Interviewer: The target is a bacterial cold-shock protein: MQGQIKKLNSERGFGFIRMDNGEDVFFHNSSVTDGSFASLREGQQVTFETESSPRGPRARNVRAS

The starting minibinder is: GSYTLEEIKELVKELLEEAVENGEEPPELVSLVDLDDSYYVVLNNPPGVAFKLSKEEAKEMREFAKELNKKYPDYKIGFQ

Modelled complex:
């Protein structure tokens, strides 16, 4: 999947990716696998996968594209 | 599995009150996120929890945050 980083909270280590369908998906900094969370910027194109969790879907394997 | 707005408010209040009681920094525990088209409450303890709010629910959460900020003026929370 692809999207743009819509929001980053670097201090708390999370963000949201806006997908082409207009939906947002949450990710934690631990889900960034290629490079580092600190190198990501709002507006950055990323690729990722979704996973189910007890508290809703979230992104994993987040990487700059 | 879904949470009502009142349940989310109670979680936020409990986390804030625990942080105050324990001398922790409340912004480390709760973030209110405004994405222009959508609104979220992110709980940072445990990490990785986000609750989507409707626009109407976000209005109520803002008023609730103002109430909490009055009670705990050193531990302000709000949408970012």
């Amino acid at each position: 999947m692809q999207g743009q980083i819509k929001k980053l909270n670097s201090e708390r280590g999370f963000g949201f990716i806006r997908m082409d369908n207009g939906e947002d998906v949450f990710f934690h900094n631990s889900s960034v696998t290629d490079g580092s969370f600190a190198s990501l910027r709002e507006g950055q194109q990323v690729t990722f996968e979704t996973e189910s969790s007890p508290r809703g879907p979230r992104a994993r394997n987040v990487r700059a594209s | 599995g879904s949470y009502t707005l009142e349940e989310i408010k109670e979680l936020v209040k409990e986390l804030l009150e625990e942080a105050v009681e324990n001398g922790e920094e409340p912004p480390e525990l709760v973030s209110l996120v405004d994405l222009d088209d959508s609104y979220y409450v992110v709980l940072n303890n445990p990490p990785g929890v986000a609750f989507k709010l409707s626009k109407e629910e976000a209005k109520e959460m803002r008023e609730f945050a103002k109430e909490l900020n009055k009670k705990y003026p050193d531990y302000k929370i709000g949408f970012q």

All structures and binding effects here are computed estimates, untested by experiment. What happens with the binder mutations Leu35Lys and Val42Lys?

Designer: Together they are predicted to destabilize the complex greatly. In the starting design, our template, Leu35 lies against the target's Lys6, Lys7 and Phe16, and Val42 against its Phe14, Phe16 and Phe26. The mutant has no reliable placement, probably because charged lysines suit neither aromatic rings nor neighboring positive charges.

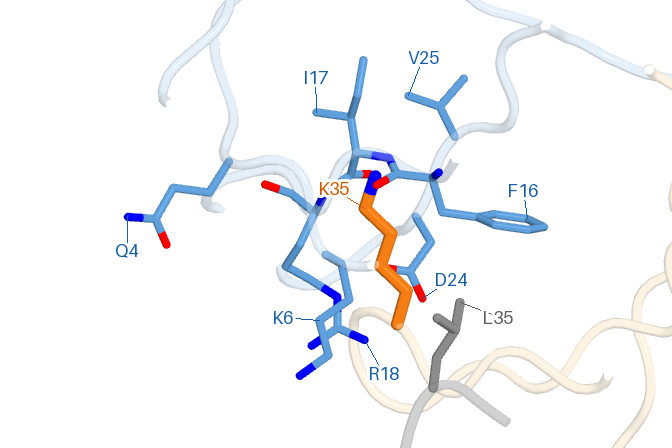
Leu35Lys overlaid on the earlier pose near target Lys6, Phe16 and Arg18, with the old side chain gray, the new one orange and target residues blue. Throughout, dashed lines are the polar contacts of just the one model drawn; a bond that most other predictions lack is treated as absent in the text.

Interviewer: What about Tyr40Phe, in the second strand?

Designer: It scores far above the template and replaces it. Either ring rests on the target's Phe16 and Asp24, so the hydroxyl may simply be costly to bury. The binder's Leu35 also gains a backbone hydrogen bond to target Arg18, although binder Asp37 comes near the like-charged Asp24.

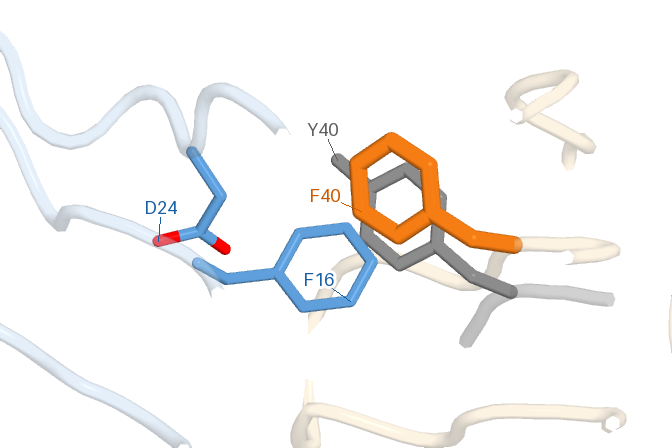
Tyr40Phe beside target Phe16 and Asp24.

Interviewer: How do Ser38Gln, Phe40Gln and Val42Met fare together?

Designer: Far below the template. Ser38 normally hydrogen-bonds to target Asp24, while Phe40 and Val42 cover the target's phenylalanines. The mutant's pose is uncertain. Trading a ring for polar glutamine plausibly spoils that packing, but the three effects cannot be separated.

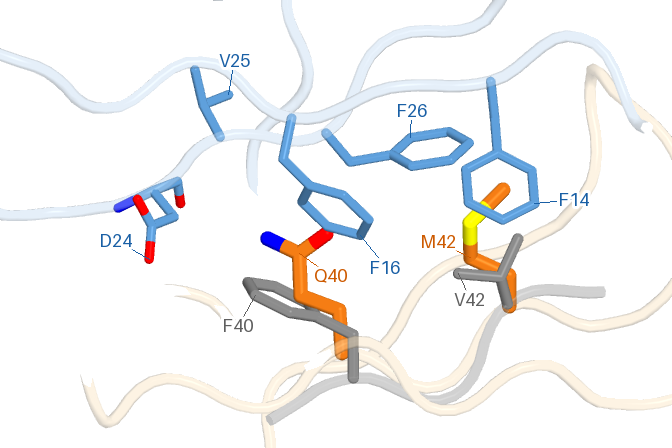
Val42Met and Phe40Gln overlaid on the earlier pose, near target Phe14, Phe16, Asp24 and Phe26.

Interviewer: And Leu29Glu, Ser31Thr and Asn45Gly?

Designer: This set is predicted to stabilize the complex and becomes the template. In the first strand, Thr31 keeps serine's contact with target Phe14 and adds a hydrogen bond to target Arg12. Loop position 29 still has no lasting contact, and Gly45 only grazes target His28. The binder's Tyr3 and Ile8 now engage the target's Pro54–Arg55 loop, while its Asn44 and Val49 lose packing on Arg12 and Arg55, respectively. No single mutation can take the credit.

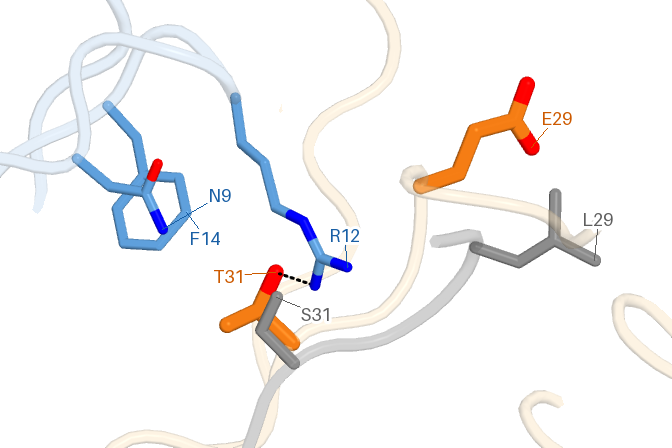
Ser31Thr and Leu29Glu with target Asn9, Arg12 and Phe14.

Interviewer: What comes of Val42Met with Lys52Trp?

Designer: A large destabilization is predicted. Val42 sits on the target's three phenylalanines, and the backbone of Lys52, in the third strand, hydrogen-bonds to target Arg55. No dependable pose emerges for the mutant. Both mutants carrying Met42 fare badly, suggesting limited room there, though neither isolates it.

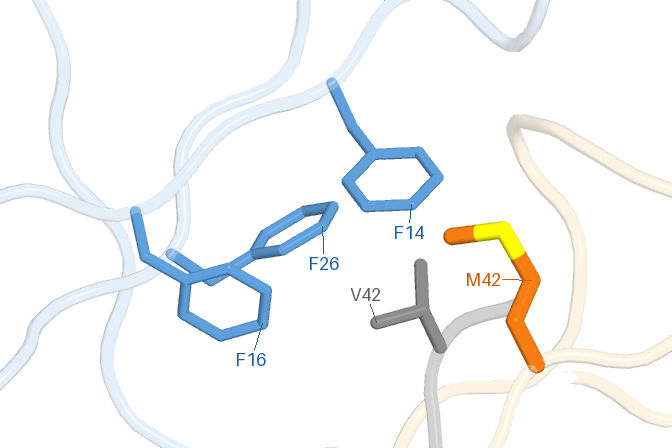
Val42Met with target Phe14, Phe16 and Phe26.

Interviewer: Suppose we combine Lys52Arg and Leu53Phe.

Designer: That mutant scores far below the template. Lys52 holds target Arg55 through its backbone, and Leu53 merely brushes it, yet the mutant cannot be placed with confidence. Bulkier side chains might disturb the end of the strand, but the contacts do not settle it.

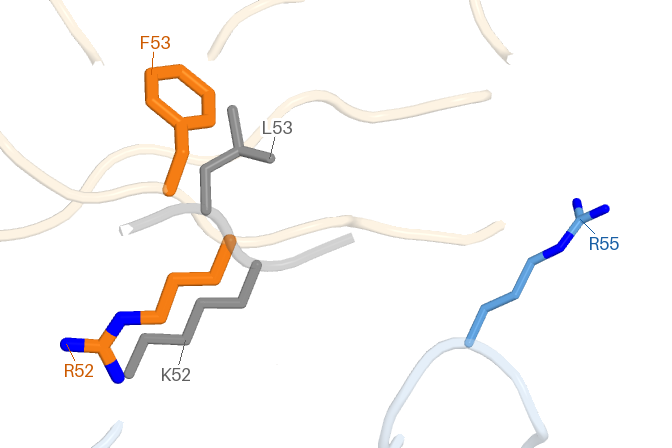
Lys52Arg and Leu53Phe near target Arg55.

Interviewer: What does Pro27Met do?

Designer: It is predicted to destabilize the complex. Neither residue at this loop position steadily touches the target. Elsewhere, binder Glu29 gains a salt bridge to target Arg12, but binder Asn44 lets go of target Phe14 and His28. Proline's rigidity may help position the surrounding interface.

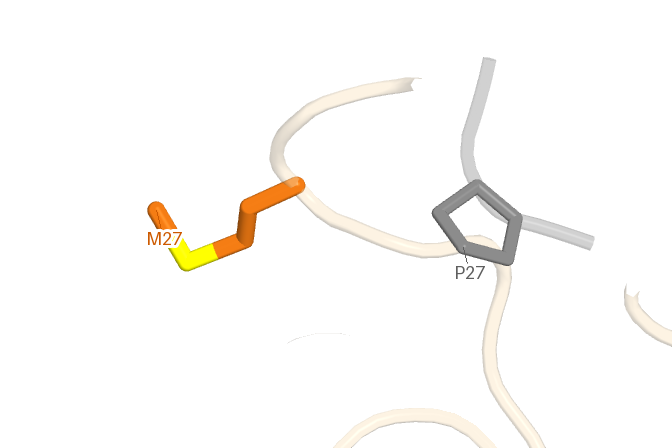
Pro27Met with the old binder overlaid on the new pose, and no target residue close enough to draw.

Interviewer: And Glu63Lys, in the second helix?

Designer: The charge reversal scores below the template. Position 63 has no persistent target contact either way. Binder Asp36 gains a salt bridge to target Lys6, while binder Ile8 and Phe51 lose packing on target Arg55 and Pro54, respectively. The effect appears indirect.

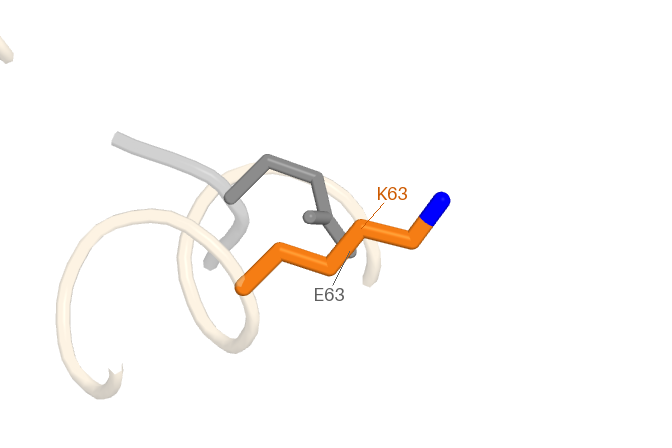
Glu63Lys, with no target residue near enough to show.

Interviewer: How does Glu57Asp, in the same helix, compare?

Designer: It is predicted to destabilize the complex severely. Glu57 forms a salt bridge with target Arg55, whereas aspartate, with the same charge but one carbon fewer, apparently cannot reach. The binder's Tyr3 and Ile8 also lose their hold on that target loop, although its Val49 gains packing there.

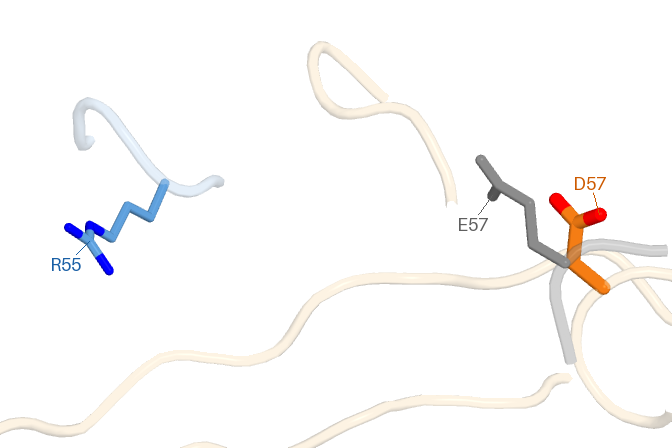
Glu57Asp with target Arg55.

Interviewer: What about Asn44Glu, Pro46Leu and Gln80His?

Designer: They score far below the template. Asn44 hydrogen-bonds to the target's Arg12 backbone, rests on its Phe14 and makes a backbone bond to its His28. Glu44 exchanges these for packing and a salt bridge with Arg12. Leu46 loses proline's faint touch on His28, and His80 makes a backbone bond to target Lys7. A charge pair may be a poor substitute for asparagine's network, though the other mutations could contribute.

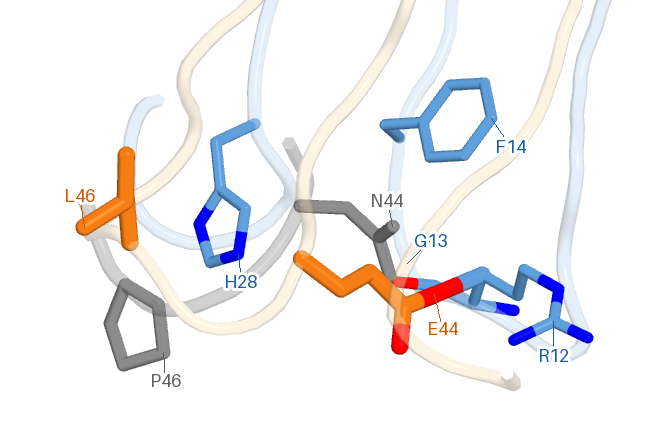
Asn44Glu and Pro46Leu with target Arg12, Phe14 and His28.

Interviewer: Where does Phe51Tyr land?

Designer: Below the template. Phe51, in the third strand, nestles against target Pro54 and Arg55, but tyrosine keeps no steady contact, and binder Tyr3 and Ile8 disengage too. The added hydroxyl probably fits poorly where these residues gather around the target loop.

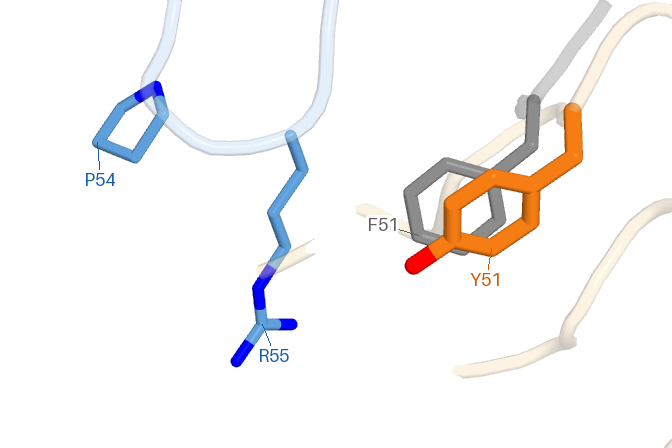
Phe51Tyr with target Pro54 and Arg55.

Interviewer: What happens with Pro47Asn, Gly48Tyr and Val49Ser?

Designer: The trio is predicted to destabilize the complex. Tyr48 adds packing on target Phe26 and His28, and Ser49 hydrogen-bonds to target Arg55. However, Asn47 loses proline's packing and backbone bond with target Arg58, and binder Tyr3 and Ile8 lose their contacts. The gains seem not to repay the losses.

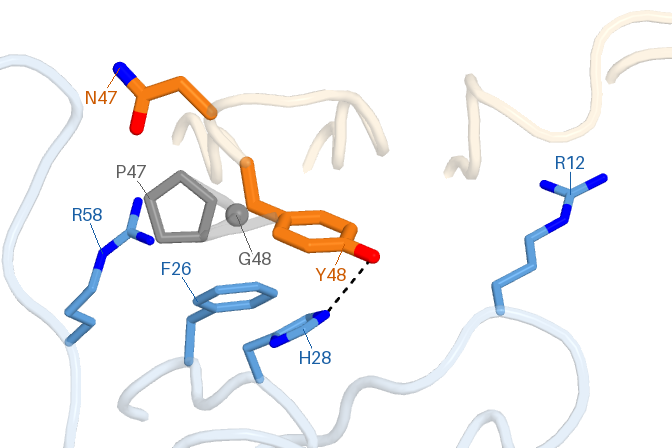
Gly48Tyr and Pro47Asn with target Phe26, His28 and Arg58.

Interviewer: And Ser38Glu with Phe51Val?

Designer: This pair scores below the template. Serine's hydrogen bond to target Asp24 gives way to a negative charge beside that carboxylate, while the smaller Val51 loses the ring's contact with target Pro54 and Arg55. Repulsion, lost packing or both could be responsible.

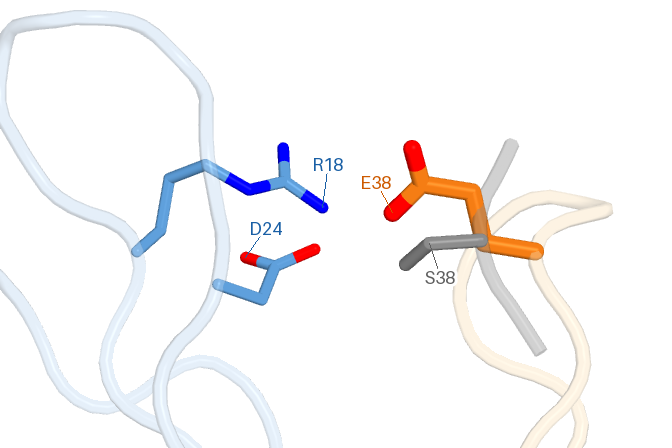
Ser38Glu near target Arg18 and Asp24.

Interviewer: How about Ser38Asn, Pro47Tyr and Glu57Tyr?

Designer: They are predicted to destabilize the complex greatly. Asn38 and Tyr47 only skim target Asp24 and Arg58, where their predecessors make hydrogen bonds, and Tyr57 loses the salt bridge to target Arg55. The binder shifts, perhaps because several anchors loosen at once.

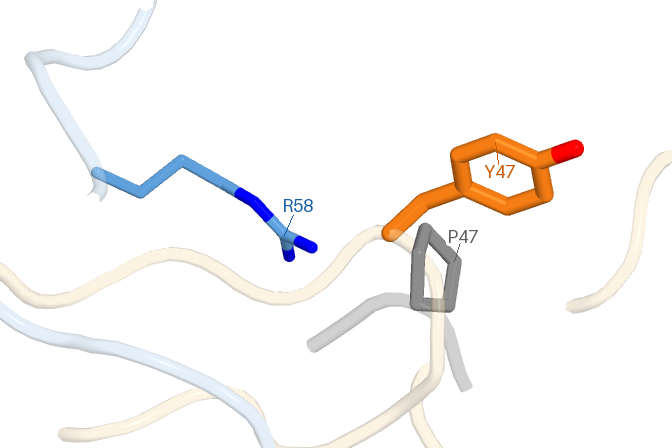
Pro47Tyr with target Arg58.

Interviewer: What do Phe64Leu and Lys76Pro do?

Designer: The mutant scores above the template and takes its place. Neither position 64, in the second helix, nor position 76, in a loop, has steady target contact before or after. Binder Pro27 gains a backbone hydrogen bond to target Arg12. The fold may adjust subtly, but direct contacts do not explain the gain.

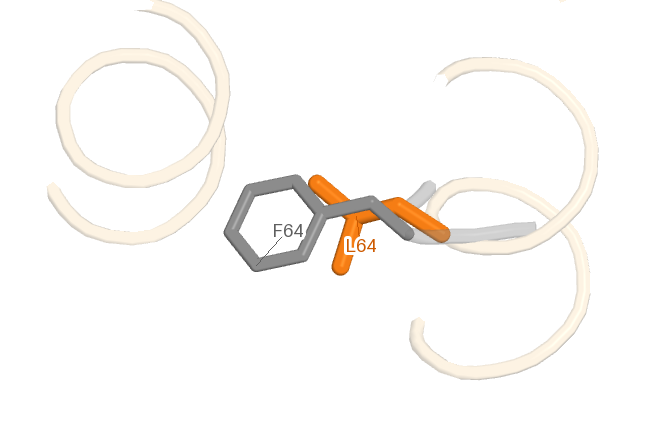
Phe64Leu, with no target residue within drawing range.

Interviewer: And Leu35Asp?

Designer: It scores far below the template. Leu35 lies against target Lys7, Phe16 and Asp24, and with aspartate no convincing pose is found. A short, negative side chain would likely give up hydrophobic packing and repel Asp24. The earlier mutant containing Lys35 is also consistent with a need for a nonpolar residue here.

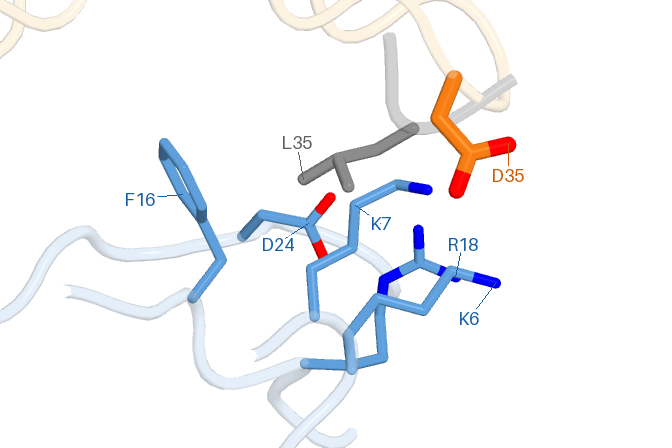
Leu35Asp with target Lys7, Phe16 and Asp24.

Interviewer: Which design comes out best overall?

Designer: The one carrying Leu29Glu, Ser31Thr, Tyr40Phe, Asn45Gly, Phe64Leu and Lys76Pro. It scores far above the start, with a confidently modeled interface.

Its sequence is: GSYTLEEIKELVKELLEEAVENGEEPPEEVTLVDLDDSYFVVLNGPPGVAFKLSKEEAKEMRELAKELNKKYPDYPIGFQ

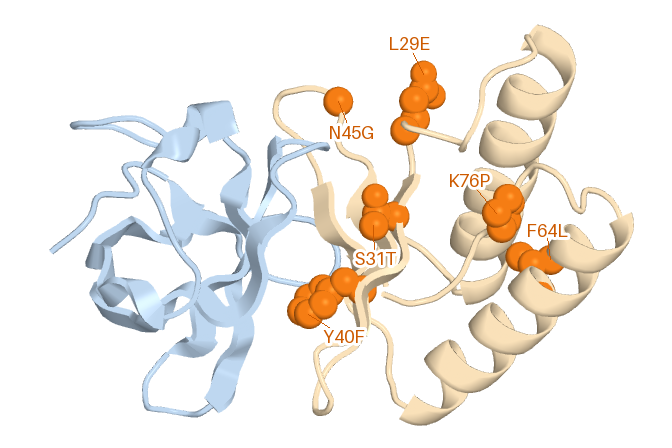
The final complex, with the target pale blue, the binder pale orange and side chains that differ from the start as orange spheres.

Interviewer: So what does this target want from a binder?

Designer: The predictions favor a nonpolar face over the target's Phe14, Phe16 and Phe26. The binder supplies compact Val33, Val42 and Ala50, along with Leu35 and a ring without a hydroxyl at position 40.

Around that center, they favor polar partners of suitable length: binder Thr31 and Asn44 for target Arg12, Asp37 for target Arg18, and small, neutral Ser38 for target Asp24. The target's Pro54–Arg55 loop is held by the binder's Phe51, Tyr3, Ile8, Lys52 backbone and long, acidic Glu57, while binder Pro47 and Gly48 offer backbone bonds to target Arg58.

They disfavor charges on the nonpolar face, a shorter acid at 57 and tyrosine at 51. Less certainly, since these come only in combinations, they disfavor larger residues at 38 or 42 and replacing Pro47. Positions without steady side-chain contacts also deserve attention, because they can move predicted binding in either direction.